Mutations in a nanobody designed against ribosomal protein bL25

The nanobody covered a β-sheet surface of large ribosomal subunit protein bL25, along with neighbouring loops and the edge of a helix. This surface offered a small hydrophobic patch of isoleucine, tyrosine and proline, set among lysines and acidic side chains. All structures and binding effects described here were computed predictions, and none was measured experimentally.

Target sequence: MSEYTFNAELRSDMGKGASRRLRREADQIPAIVYGGKEEPKSISLNHNQIINMLDEEAVYSSIIKLDIAGKVEEVVIKDIQRHAYKPKVLHMDLKRIVRGEIMNANVALHFINEKSAPGVKAGGIVSHQVTSVEVACRPRNLPEYIEVDLGALEIGETIHLSDLKLPEGVELTALQGEEHDLSVANIVRPSGPSEDEEAEAEAEAADEAAAEVPASEQKGDDEAGEDKE

Starting nanobody sequence: QVQLVETGGGLVQPGGSLKLSCAASGSLSRFNMVGWYRQAPGKQRELVATMEDDEPFDSEDSVKGRFTISRDNAKNTVYLQMNSLKPEDTAVYYCNAIKLGPDSNAYWGQGTQVTVSS

Predicted starting complex, target first:
């Protein structure tokens, strides 16, 4: 399984000014560790070490070994704030996990077999409505991603949250209480025969430029890019 | 800066009840996690109960079923209802609030004494 280790130091100087100096002068990421039975801790992380790991999709659904001055804790990334136009991480929220207890985490969806789908072969366009889901599971059962097989999907068909094939011990939080069986992906027909066929080809190219890229063609880590645009 | 002020402590007999209040000087809705901790003489401060957003999240085993944490965002106040008090609950009780995000910080009150004895 993925093994992510973050090395951290306790912070003694807090506040906006201290956080800005930490980021600018020491190239560190301010973070907070909370949850579990222990008191919350304010820490700093090495930006260079963390940014490379944060480029990996799996880190967001992995249990991270957080080494704070020699003491190791297990955490998950609960939230991350990135700079609007620089490749810099401004802050991380790290939540402690407790082995043997149910935890919640966001897990990415991997859409597979899109090109082999009957709906796509018939000229349909795949629309990805949801690209990640929140799951509830024991830490041991936390998946890195969930595959969504589009290989049998026809034009006009939709995959909903309830249709997802989940690993053992994993449940979707959206389905546990109130029934919000949201659409995950579907295949839609392009506009009728009066629509320009060239517009279909241009529409796929234009979607790339609009910073909304519905196709997860491979391991592309293109969220609606906060950190670049 | 947010200030947290605890009230409601005092002397109570075993089996009695108290309700602690923690008033925040700013909007409580900005805090992702709130909680109560306690420190008995000669001991380390320990968790009593926490609430993540509007849901109870964690509590110490010895207080489960006896203590209930709640919050009222309109009044910017966190509460701890303590029932069936025992002498071992004697401690200073501290309110804690955690603001997440780029200006993250953990805020603590000054504490309120709870003494359970005849």

In the starting model, the nanobody's CDR3 loop lay across the hydrophobic patch. Its framework and CDR2 added salt bridges, from R45, E52 and D58 to target E39, K95 and K37 respectively. Each mutant was made from the incumbent, the best design up to that point, and compared with it. All mutations were in the nanobody.

D103→L replaced a CDR3 aspartate that rested against target K16 and formed a salt bridge with it. The predicted effect was negative, and the starting design remained the incumbent. The mutant could not be placed reliably on the target, so its contacts were unknown. Leucine cannot pair with a lysine's charge, which may have accounted for the loss.

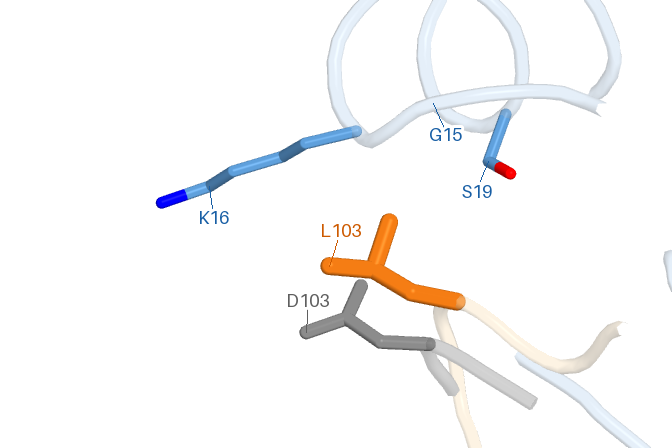
D103→L beside target G15, K16 and S19, with the old side chain in gray, the new one in orange and target residues in blue. In every panel, a dashed line is a polar contact in that particular model; a bond that most other predictions lack is treated as absent in the text.

I98→L changed a CDR3 residue that leaned on target P40. Predicted affinity was higher, and this mutant became the incumbent. The leucine kept the P40 contact and also reached target I32 and Y34. Elsewhere, nanobody L47 gained a backbone-to-backbone hydrogen bond with target K37, while nanobody A106 came away from P40. Leucine branches one carbon farther from the backbone than isoleucine, which probably let the same bulk cover more of the hydrophobic patch.

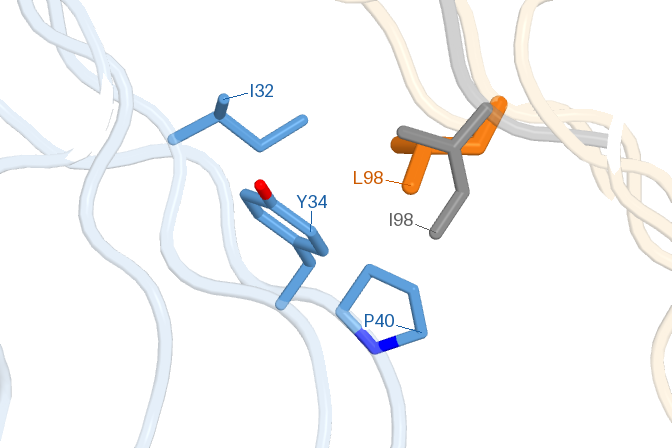
I98→L with target I32, Y34 and P40.

L100→V shortened a CDR3 side chain that lay against target Y34 and D93. The result was a large predicted loss, and the mutation was dropped. No trustworthy arrangement of the complex emerged. Valine may have been too short to reach those residues, or its branch next to the backbone may have suited the loop poorly.

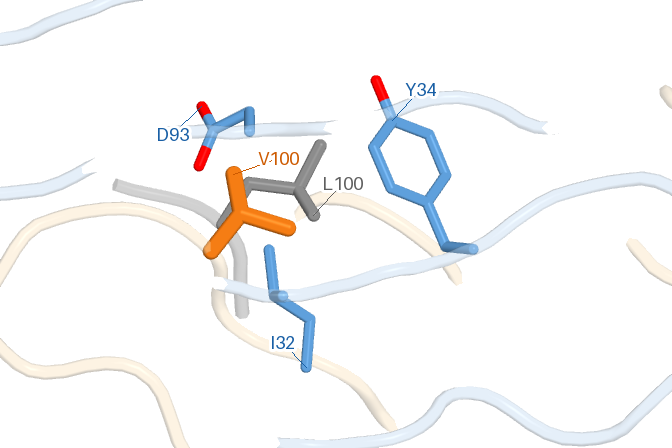
L100→V with target I32, Y34 and D93.

N105→F put an aromatic ring in place of a CDR3 asparagine that only grazed target M14 and G15. The mutant ranked far worse than the incumbent, and its position on the target was uncertain. The asparagine's faint contacts did not explain so large an effect. Possibly the ring had no room beside this target loop, or the asparagine helped to shape CDR3.

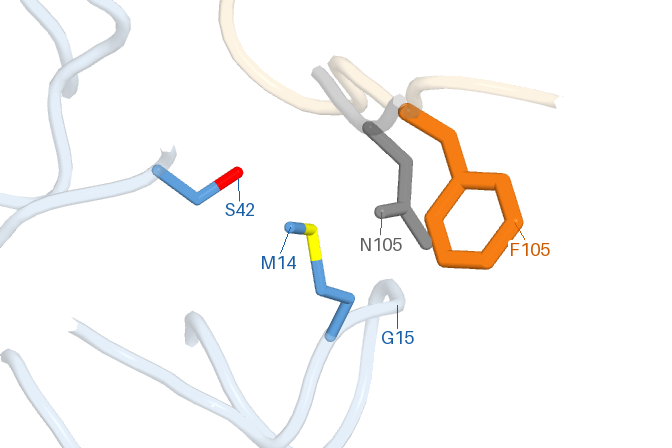
N105→F near target M14, G15 and S42.

L100→F enlarged the leucine that touched target Y34 and D93. Predicted affinity was lower, so leucine stayed. The phenylalanine kept both contacts and added target I32, but nanobody L98 lost its own contact with I32, and the backbone of nanobody G101 lost a hydrogen bond to D93. The ring appeared to win its place at the expense of its neighbours.

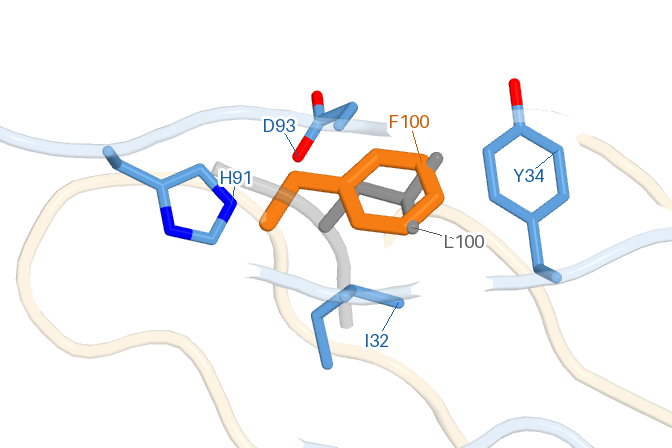
L100→F among target I32, Y34, H91 and D93.

D103→L was tried again, now in the design carrying L98, where the aspartate only brushed target K16. The mutation was predicted to diminish binding and was not kept. This time the leucine could be seen lying against K16, so closer contact alone brought no benefit. Taken together, the two attempts suggested that a negative charge near this lysine was useful even without a steady salt bridge.

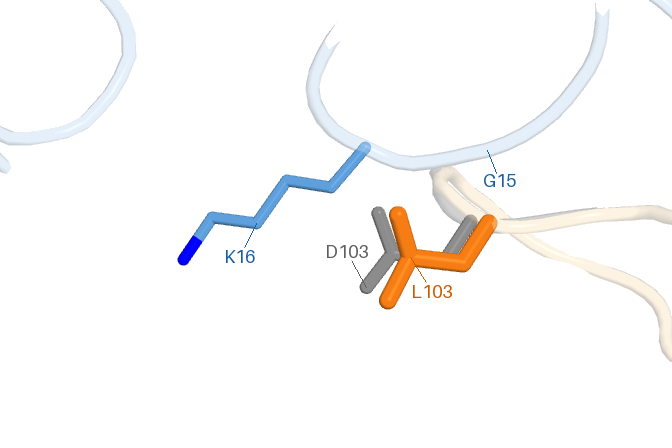
D103→L next to target G15 and K16.

P56→R altered a CDR2 proline that had no consistent contact with the target. This brought a predicted gain, and the new incumbent carried both L98 and R56. The arginine made only glancing contact with target N104. Nanobody E52 regained the salt bridge to target K95 seen in the starting model, while nanobody L47 lost its hydrogen bond to target K37 and nanobody W108 left target P40. The arginine's own contact explained little. Removing the rigid proline may have let CDR2 settle better, or the added charge may have acted at a distance.

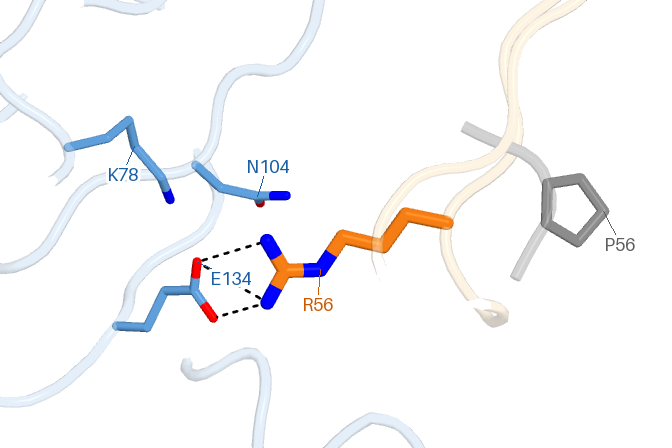
P56→R with target K78, N104 and E134, the old nanobody laid onto the new pose.

L100→F was repeated in this incumbent, whose leucine touched target I32, Y34 and D93. The predicted effect was strongly negative. Phenylalanine met the same residues, but the loop around it changed. Nanobody L98 lost target Y34, nanobody S104 lost target I32, and nanobody G101 again gave up its hydrogen bond to D93. A new backbone hydrogen bond from nanobody P102 to target S19 evidently did not compensate. As before, the larger ring seemed to disturb the fit of CDR3.

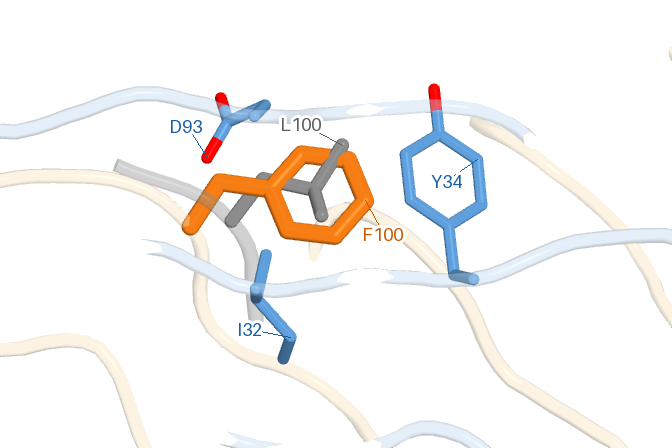
L100→F against target I32, Y34 and D93.

L98→Y exchanged the leucine spanning target I32, Y34 and P40 for a larger, partly polar aromatic residue. Predicted affinity was much lower, and L98 was retained. The model gave no dependable placement for the mutant. Since isoleucine and leucine had both been accommodated, the space over the patch was probably too tight for tyrosine or too nonpolar for its hydroxyl.

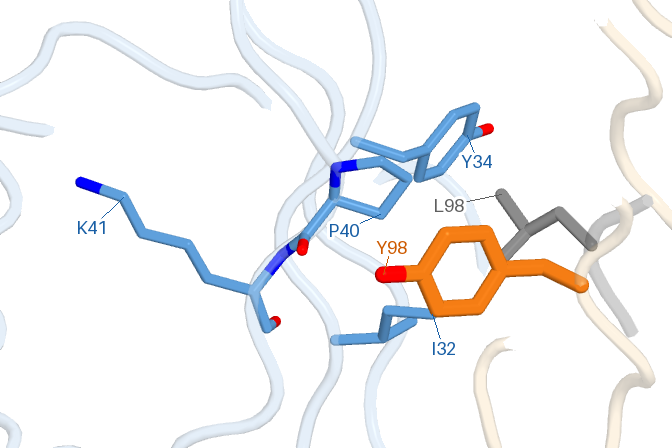
L98→Y with target I32, Y34, P40 and K41.

G101→A added a methyl group to the CDR3 glycine whose backbone formed hydrogen bonds with target H91 and D93. This small addition caused a large predicted loss and was discarded. The bound geometry was too uncertain to interpret. Glycine allows close approach and backbone angles that other residues resist, and either property could have been needed for those bonds.

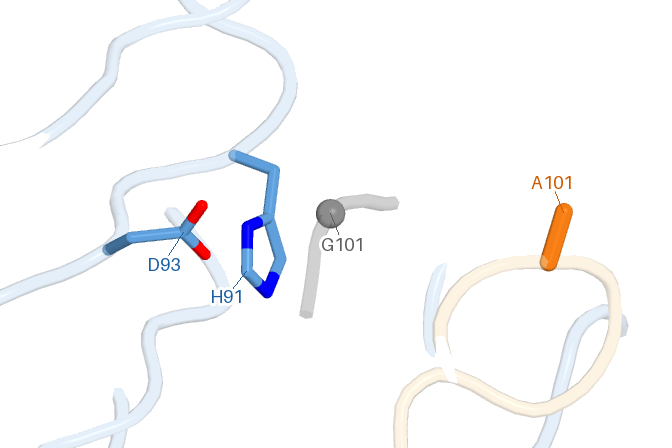
G101→A with target H91 and D93, the mutant laid onto the earlier design's pose.

L100→I moved the branch point of the side chain that sat on target I32, Y34 and D93. The mutant ranked far worse, leaving the incumbent in place. Isoleucine touched the same residues, so the contacts did not account for the result. Both isoleucine and valine branch at the β-carbon, however, which hinted that this shape fitted the position badly.

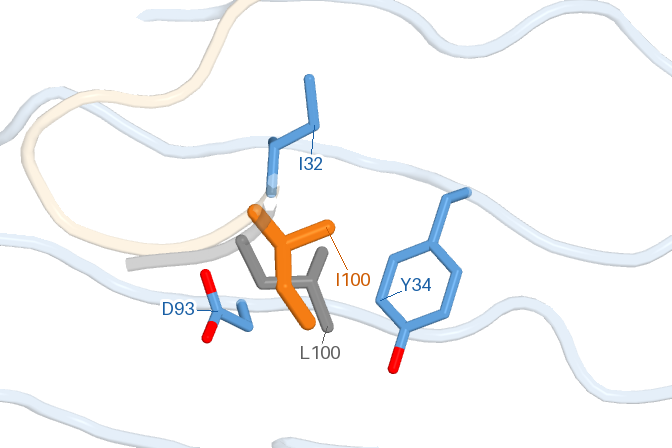
L100→I beside target I32, Y34 and D93.

P102→L replaced a CDR3 proline that rested on target Q81 and H91. The mutation was predicted to boost binding, and it joined L98 and R56 in the incumbent. The leucine stayed against Q81 and traded H91 for target L90. Hydrophobic contact between the two leucines was a likely source of the gain, although a less constrained backbone may also have helped.

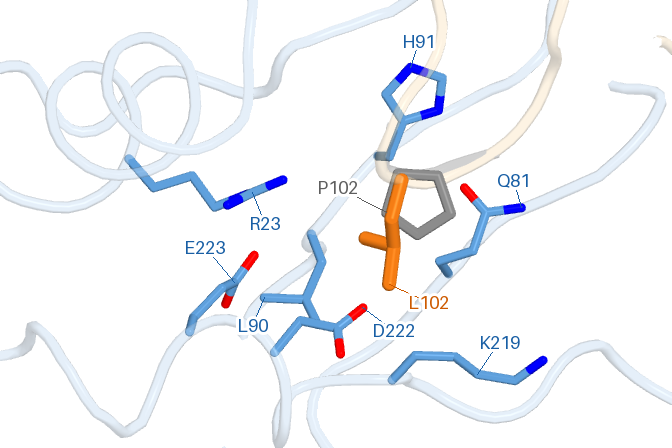
P102→L with target R23, Q81, L90, H91, K219, D222 and E223.

G101→E placed a charged side chain on the glycine that bonded through its backbone to target H91 and D93. A large predicted loss followed, and glycine was kept. The hydrogen bond to H91 survived, but the one to D93 did not. New contacts from nanobody R45 to target E39 and from nanobody D103 to target G15 did not offset the change. Repulsion from D93 may have contributed, but the alanine result suggested that simply having a side chain was the main problem.

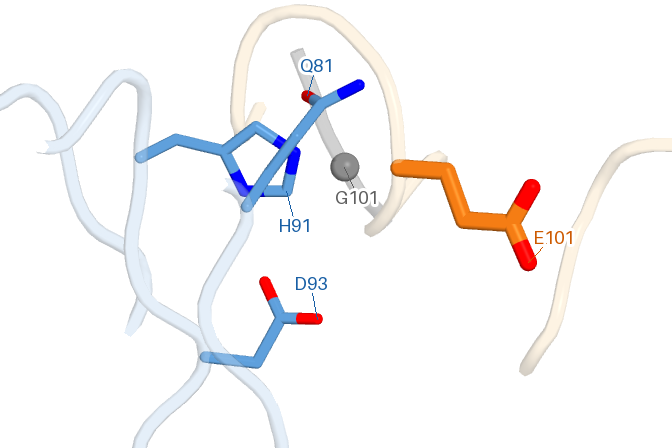
G101→E near target Q81, H91 and D93.

L102→I swapped the leucine lying against target Q81 and L90 for its isomer. Predicted affinity was essentially unchanged, and the incumbent kept leucine. The isoleucine held on to L90, left Q81, and touched target R23 and H91. This position seemed to accept either shape, perhaps because both reached L90.

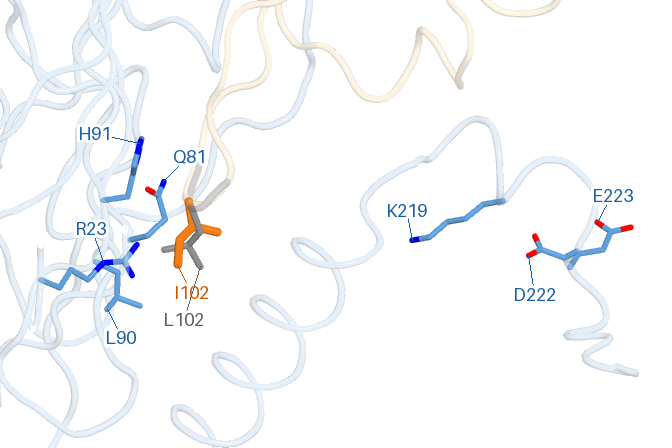
L102→I with target R23, Q81, L90, H91, K219, D222 and E223.

G101→P put a rigid ring where glycine had formed backbone hydrogen bonds with target H91 and D93. The mutation was predicted to diminish binding sharply and was rejected. Those bonds disappeared, and the proline lay against target D79. Nanobody L102 lost target Q81 and L90, while nanobody S104 moved from target I32 to target P30, A31 and S42. Proline has no amide hydrogen and restricts the backbone, which probably forced CDR3 into a different position.

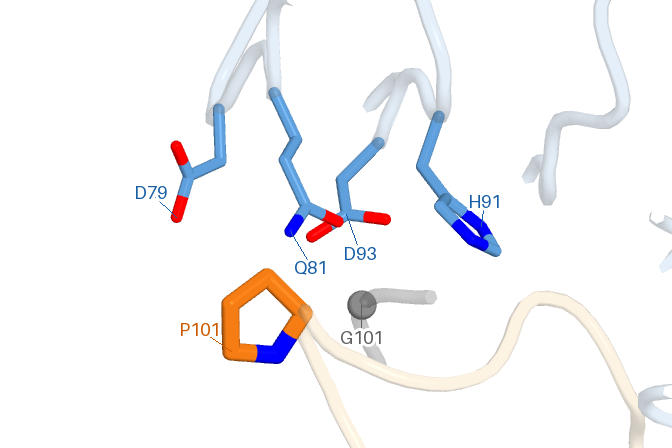
G101→P among target D79, Q81, H91 and D93.

The best design overall was I98→L + P56→R + P102→L. It ranked far better than the starting nanobody, although its interface was predicted with only moderate confidence.

Final nanobody sequence: QVQLVETGGGLVQPGGSLKLSCAASGSLSRFNMVGWYRQAPGKQRELVATMEDDERFDSEDSVKGRFTISRDNAKNTVYLQMNSLKPEDTAVYYCNALKLGLDSNAYWGQGTQVTVSS

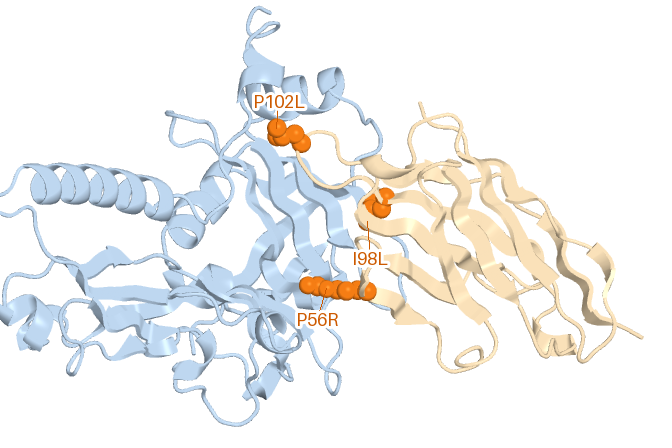
The whole final complex, with the target in pale blue, the nanobody in pale orange and the side chains that differ from the start as orange spheres.

The predictions favored a binder whose CDR3 fitted the target's sheet closely with medium-sized aliphatic side chains. Leucine was the best residue tried at nanobody position 98, over target I32, Y34 and P40, and at position 100, against target Y34 and D93. Position 101 needed glycine, with its backbone bonded to target H91 and D93. Position 102 took either leucine or isoleucine against target L90.

Around this core, the favored design paired opposite charges. Nanobody D103 stayed near target K16, and nanobody R45 and E52 formed salt bridges with target E39 and K95, though neither R45 nor E52 was tested by mutation. In the final model, nanobody R56 also formed a salt bridge with target E134, despite the like charge of target K78 nearby.

The predictions disfavored aromatic rings at nanobody positions 98, 100 and 105, β-branched residues at 100, every replacement tried for G101, and leucine in place of D103. Added contact from a bulkier side chain was best avoided when it cost the loop its backbone hydrogen bond to target D93.